Recognition of an AsnC/Lrp ligand-binding domain by an antibody Fv

A lysine on a loop between a helix and a strand is the most distinctive residue of this site, touched by both chains of the starting antibody. It belongs to an AsnC/Lrp transcription regulator ligand-binding domain protein from unclassified Theionarchaea. All structures and effects on binding described here are predictions, not measurements, and may be mistaken.

The target sequence, possibly one domain of the protein: MSFVSKCFENVHQILGIKVEPGTEDQIKKELKKAKEVAAVYTSLGEYDIIALLDIEDSKELTDFVVNKVRNLKGVIDTRTTLIKK

The starting Fv: VH: QVQLVQSGAEVKKPGASVKVSCKASGYTFTNHKINWMRQAPGQGLEWMGWINPDSGYKTYADKFQGRVTFTLDTSISTAYMELSRLRSDDTAVYYCAREDTDTWAGIFDYWGQGTLVTVSS VL: DVVMTQSPLSLPVTLGQPASISCRSSQSLDKLLRNIRVHWYLQKPGQSPQLLIYLVDDRASGVPDRFSGSGSGTDFTLKISRVEAEDVGVYYCMQEARRPYTFGQGTKLEIK

Predicted structure:
């Protein structure tokens, strides 16, 4: 199993993030530091950034999204999609 | 000032259990996970798992699954680690550590002083 | 499990000279999609471990700039540009990319 495959094996959520223009790179840089984040992508369409999350504890999920991601400078809105396994 | 104060040293016989306490002060106890590590004499560090004091959710390293239990008493800001069916190779200093929230990385910014558990026949 | 292998295990250094500690992971930890989750701790004699470097190359608060980290893939390095007496202790690399989190065996730095 490749390292990339192992990075995604425990993904539990997909987080769509809308950001102010020009803040994409700084927001991705901060998200890449987060222990809760397995991967970060630039997206075209409804969201500017897609983050794959590895959070098993639902209370931790709420705290991460509300208290950390939404507090990043430039974040306008987020949408969390849970992955059924 | 953030501080983690652990219970005192313990001497146990094989087959017994030990419960180590870790009392936190100087911060909001429920805002930070507590990780547990151990260090056998003359050896390196070994991660045992963590507990989230906000939710009670816990993760154990597979090696300890079935023998270790993490519990909490949030009214006194205290985490506990109980290890059962002790063997001589469980002799170690056991540490609790607070997981950082400022850097967003899974790192341990404050550690307890350690609790020596000696298992001898 | 990811095995972290340190070298050397014993590192006698002359005061004021540079030191270098290697840490090798059994699997690549290089992720283009997130930061590499390799950290360094120092355990001074008689003390609990303390964080030194996180995410390969970021210094923890209060850590002097003579400490630096680098690496990618499977190979990670901690460097001390000029060793001081207070640097004596055991240095551990640690990966937090995969559970269980694992530490290297430790490198004992001593003054000659």

Numbering is sequential along each chain. Antibody residues carry the prefix VH or VL, and those without it, such as that lysine, Lys35, are the target's. Each step mutates the incumbent, the best design so far.

The first step combines VH W104F with VL N35K, and predicted affinity is lower. VH Trp104 lies against Ala34, Phe64, Lys68 and Leu72, while VL Asn35 pairs its backbone with that of Lys32. The variant has no reliable pose, so a smaller ring and repulsion between lysines are both possible causes.

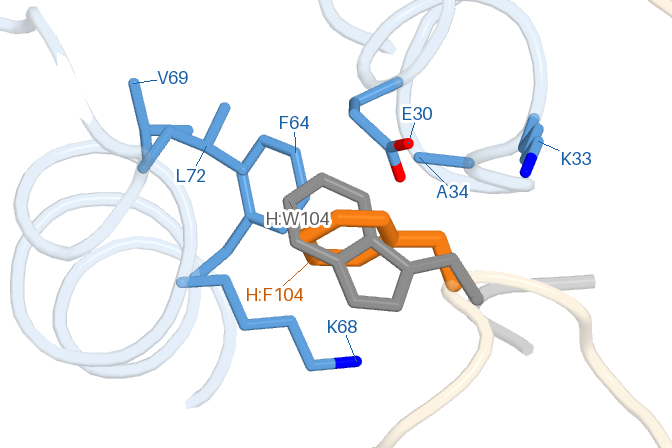
VH W104F near Ala34, Phe64, Lys68 and Leu72, with the old side chain gray, the new one orange and target residues blue. These views use one predicted model apiece and draw its polar contacts as dashes; a bond that most other predictions lack is treated as absent in the text.

With VL S28L and VL R34H, the design ranks lower. VL Ser28 has no lasting contact, but VL Arg34 hydrogen-bonds to the Val37 backbone and rests on Ala38. Histidine may lack the reach, though the new geometry is uncertain.

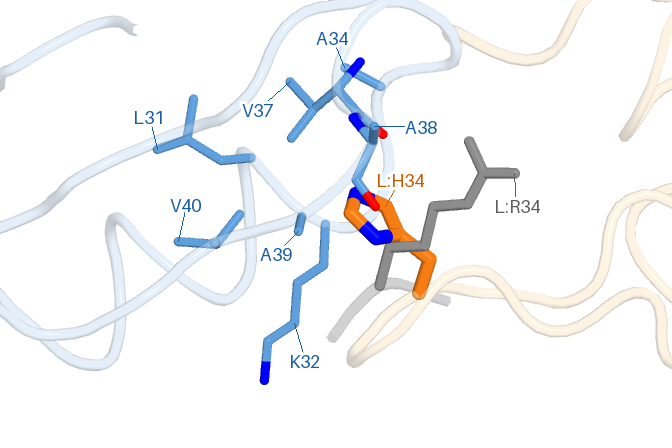
VL R34H beside Val37 and Ala38.

VH S55G with VL L55R comes out behind in the prediction. Glycine removes the hydroxyl that bonds to Asp57, and arginine puts positive charge where leucine touches the target's Lys33. Either could hurt, and no dependable model separates them.

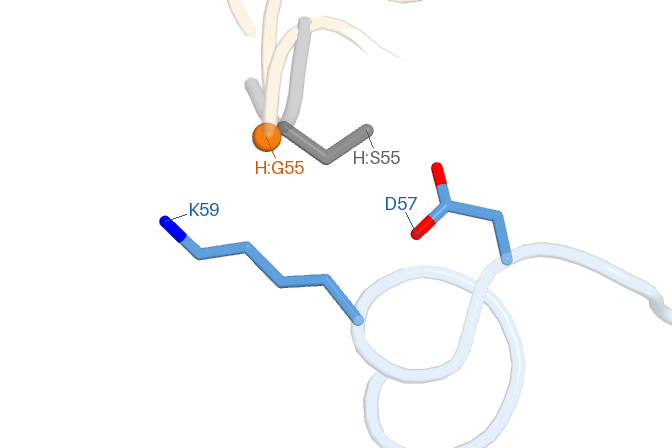
VH S55G, overlaid on the earlier pose, with Asp57 and Lys59.

Next come VL L32P and VL E96D, and computed binding goes up sharply. VL Glu96 only grazes Lys35, whereas the shorter aspartate settles against it in a salt bridge. VL Tyr101 and the VH Gly106 backbone also engage the lysine, while VH Asp100 lets go. At VL position 32, proline gives up a marginal contact with Lys32. A better fit around Lys35 is the likely explanation, although proline may help by stiffening its loop. Both mutations are carried forward.

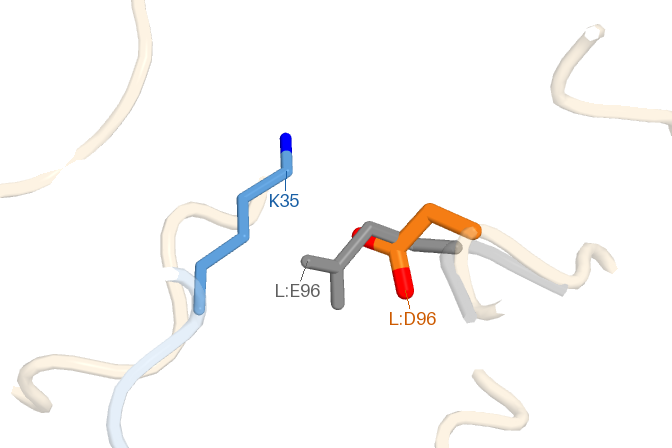
VL E96D next to Lys35.

Pairing VH Y57F with VL L33D makes the modelled interaction much weaker. In the incumbent, VH Tyr57 lies on Glu56 and Asp57, and VL Leu33 covers Ala39 and Tyr41 while its backbone pairs with Val40. The variant cannot be placed reliably, but burying a carboxylate against this strand is plausibly costly.

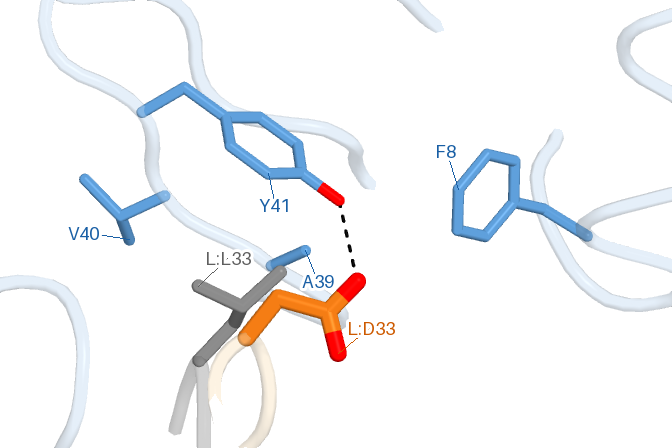
VL L33D with Ala39, Val40 and Tyr41.

VH G106S together with VL L33G ranks far lower. Glycine removes the side chain covering the strand, and serine may disturb the VH Gly106 backbone bond to Lys35. Without a trustworthy pose, both explanations remain inferences.

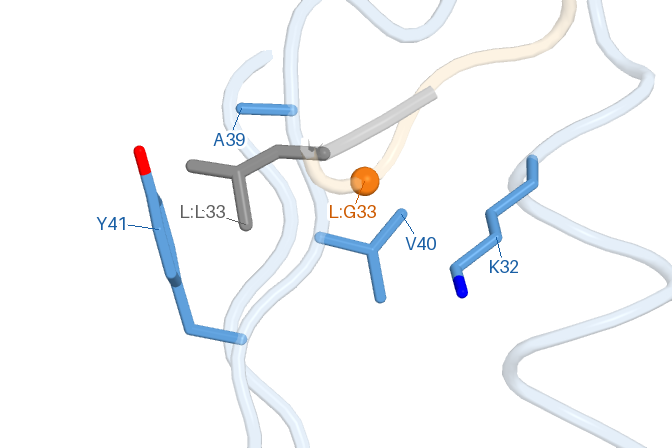
VL L33G near Ala39, Val40 and Tyr41.

When VH S55R and VH Y57R are introduced, computed binding goes down. VH Arg55 replaces serine's hydrogen bond to Asp57 with a salt bridge, VH Arg57 bridges to Glu56 and Glu60, and VH Asn52 switches from Asp57 to Glu60. These attractive contacts do not explain the loss. Perhaps they fail to repay the cost of desolvating and ordering long side chains.

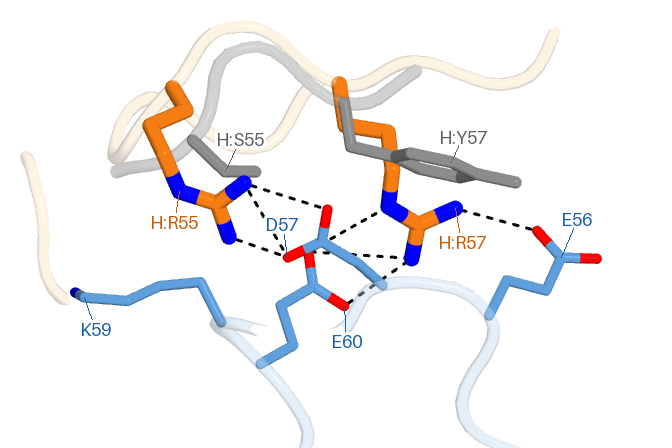
VH S55R and VH Y57R among Glu56, Asp57, Lys59 and Glu60.

VL L33N, combined with the reversion VL D96E, comes out far behind in the prediction. Asparagine touches Val40 and Tyr41 but loses leucine's backbone pairing and its contact with Ala39. The restored glutamate again only brushes Lys35, and the VH Gly106 bond disappears. Strand and lysine contacts suffer together, so the blame cannot be divided.

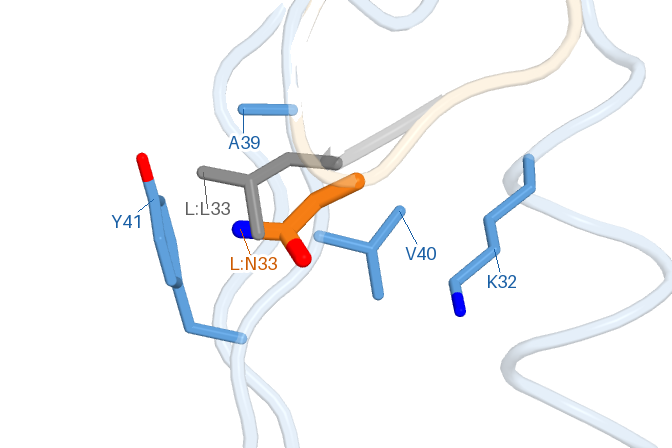
VL L33N alongside Ala39, Val40 and Tyr41.

VH Y57F and VH W104F leave predicted affinity about the same, and the incumbent stays. VH Phe57 lies on Glu56 and Asp57 as tyrosine does. VH Phe104 keeps Ala34, Lys68 and Leu72 and adds Glu30, but loses Phe64 and the backbone bond to Lys35. This apparent tolerance casts suspicion on VL N35K in the first step, although the background differs.

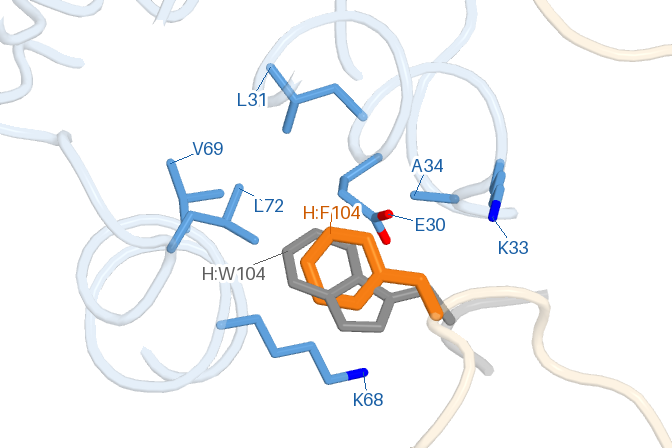
VH W104F with Glu30, Ala34, Lys68 and Leu72.

VH D54N with VH W104F ranks roughly level and is not kept. Asparagine gives up the salt bridge to Lys59, while phenylalanine this time retains Phe64 and also reaches Glu30, Leu31 and the target's Lys33. Either that bridge is worth little or the mutations offset each other.

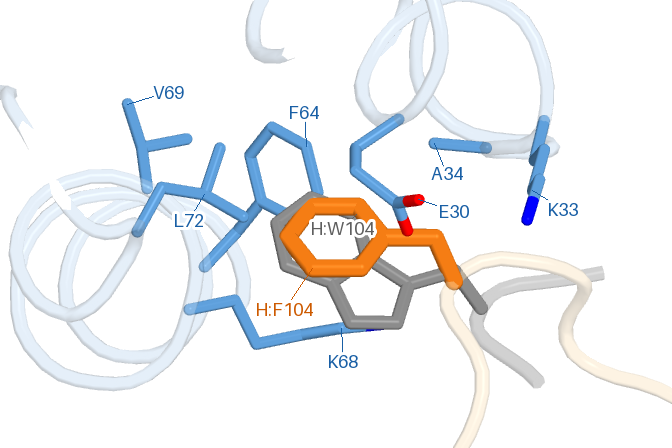
VH W104F amid Glu30, Ala34, Phe64 and Leu72.

After VH Y57A and VH E99D, the modelled interaction is much weaker. Alanine scarcely reaches the acidic patch that the ring covers, and VL Arg99 loses its salt bridge to Glu56. Shortening VH Glu99 breaks its bridge to Lys35. The same exchange creates a bridge at VL position 96, suggesting that each acid's length must match its distance from the lysine.

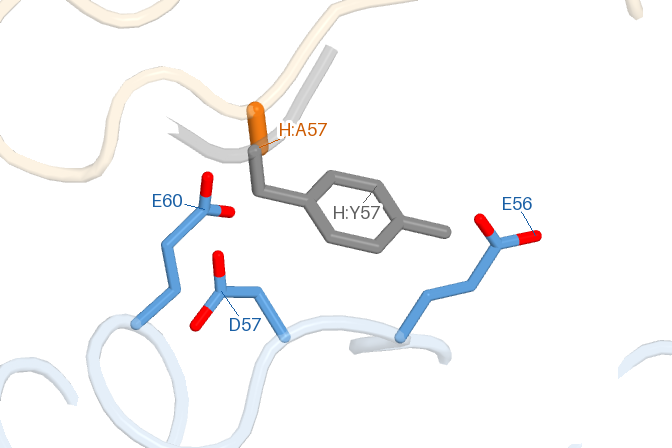
VH Y57A near Glu56, Asp57 and Glu60.

VH W50Y plus VL R34Y gives far lower predicted affinity. VH Trp50 only skims Glu56 and Glu60, though it may support neighbouring loops. No convincing pose emerges, but this is another setback involving the arginine that bonds to the Val37 backbone.

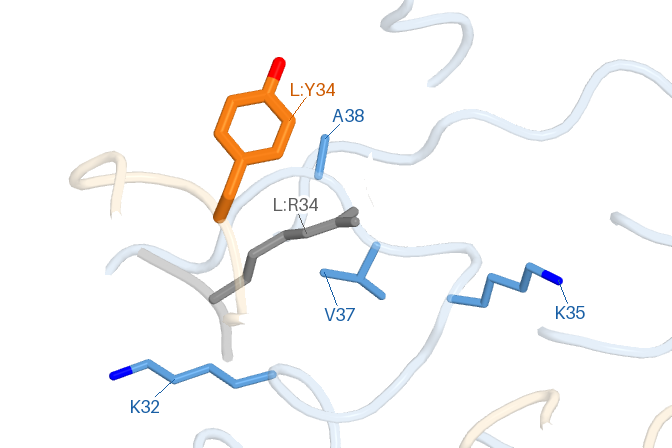
VL R34Y, superimposed on the earlier pose, beside Val37 and Ala38.

With VL L33I and VL R37Y, computed binding drops steeply. VL Arg37 lies against Lys35 despite their like charges and hydrogen-bonds to the backbone of the target's Lys33. Tyrosine may not reproduce that bond, and isoleucine's branching close to the backbone may hinder pairing with Val40. The model is too uncertain to say.

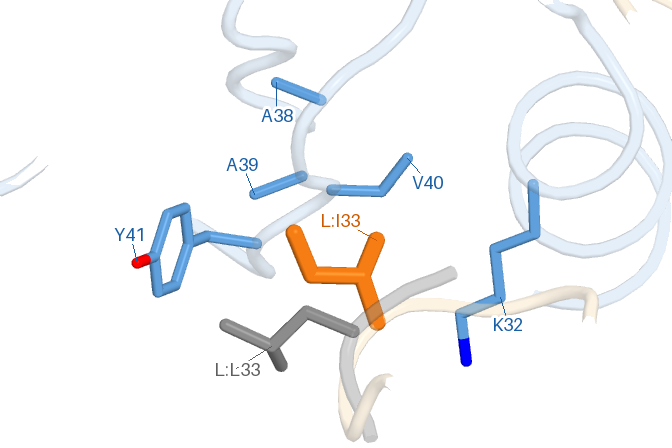
VL L33I, placed on the earlier pose, with Ala39, Val40 and Tyr41.

The combination of VH W104V and VH A105E ranks far lower. Valine is probably too small to span the patch from Ala34 to Leu72 as the aromatic rings do. Glutamate adds bulk and charge where alanine lightly meets the target's Lys33 and Lys35. Neither new residue can be positioned with confidence.

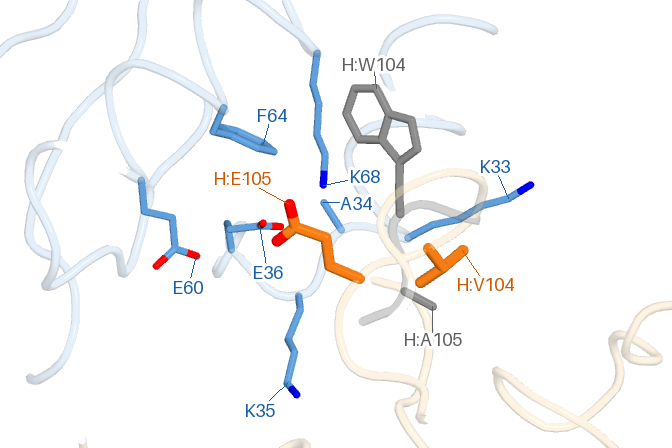
VH W104V and VH A105E, overlaid on the earlier pose, near Ala34, Lys35, Phe64 and Lys68.

VH K33A and VL L55Y come out well behind in the prediction. Alanine cannot keep the salt bridge from VH Lys33 to Glu60, and tyrosine may crowd the target's Lys33, where leucine fits. The variant's own contacts are unresolved.

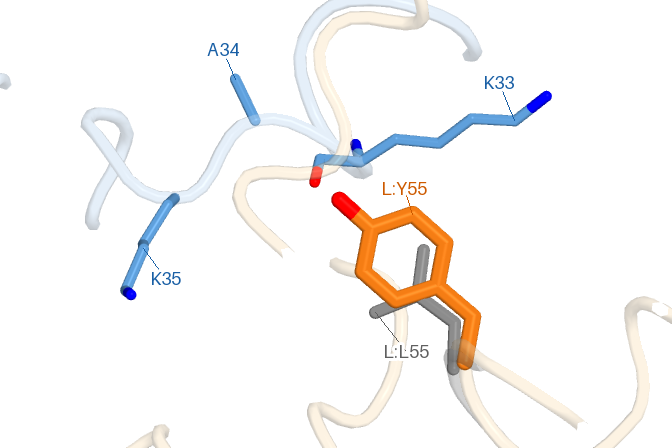
VL L55Y, set on the earlier pose, with the target's Lys33, Ala34 and Lys35.

For VH G106E with VL N35F, predicted affinity is much lower. An acid near Lys35 might seem attractive, but VH Gly106 bonds through its backbone and may have no room for a side chain. Phenylalanine could also upset the fit of VL Asn35 against the target's Lys32 and Lys33. No firm pose tests either idea.

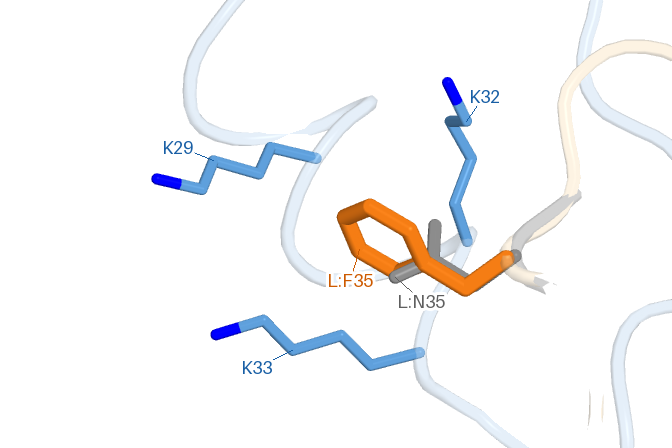
VL N35F near the target's Lys29, Lys32 and Lys33.

With VH D54S and VH Y57F, the modelled interaction gets stronger. Serine stays against Lys59 without the salt bridge, and phenylalanine preserves the packing on Glu56 and Asp57, so the contacts do not readily explain the gain. Removing a negative charge near an acidic surface may help, yet VH D54N also does that and brings no gain alongside VH W104F. Serine's smaller size may matter, but neither mutation is tested alone. Both are kept.

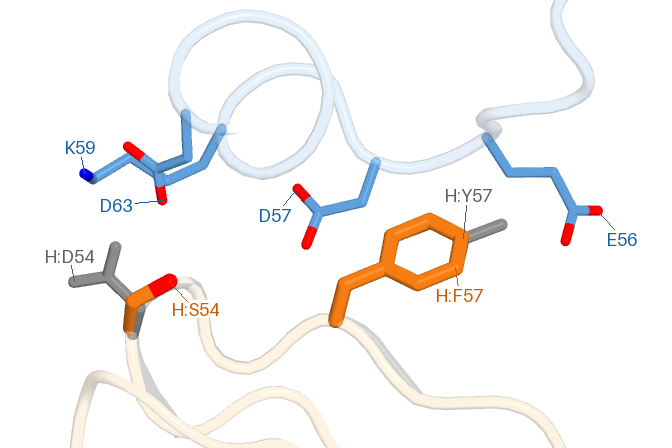
VH D54S and VH Y57F with Glu56, Asp57, Lys59 and Asp63.

This design is the best overall, carrying VH D54S, VH Y57F, VL L32P and VL E96D. It ranks far higher than the start, and its interface is predicted with moderate confidence.

The final Fv: VH: QVQLVQSGAEVKKPGASVKVSCKASGYTFTNHKINWMRQAPGQGLEWMGWINPSSGFKTYADKFQGRVTFTLDTSISTAYMELSRLRSDDTAVYYCAREDTDTWAGIFDYWGQGTLVTVSS VL: DVVMTQSPLSLPVTLGQPASISCRSSQSLDKPLRNIRVHWYLQKPGQSPQLLIYLVDDRASGVPDRFSGSGSGTDFTLKISRVEAEDVGVYYCMQDARRPYTFGQGTKLEIK

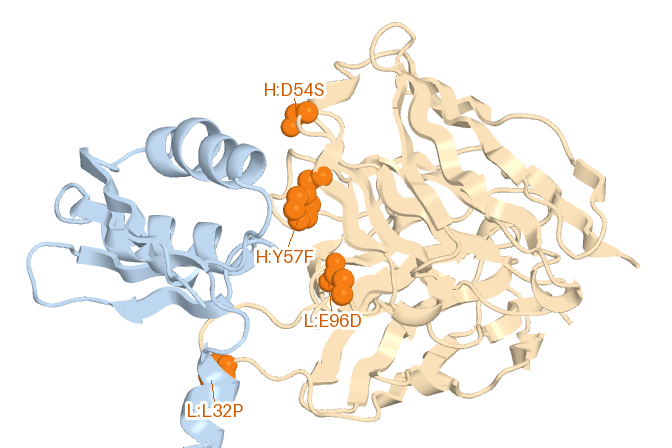
The final complex, with the target pale blue, the Fv pale orange and side chains that differ from the start as orange spheres.

The predictions favor a binder that surrounds Lys35 with acids of suitable reach, aspartate at VL 96 and glutamate at VH 99, supported by VL Tyr101 and VH Gly106. Along the target's strand and adjoining loop and helix, they favor VL Leu33 for nonpolar packing, with VL Arg34, VL Asn35 and VL Arg37 bonding to the target backbone. VH 104 suits an aromatic ring, tryptophan or phenylalanine. The acidic patch suits a ring at VH 57, small polar residues at VH 54 and VH 55, and VH Lys33 opposite Glu60.

Because the mutations come in pairs, these preferences remain inferences. On that evidence, the predictions discourage replacing VL Leu33 or the backbone-binding arginines, trading the rings for small side chains, enlarging VH Gly106, and adding arginines merely to collect salt bridges.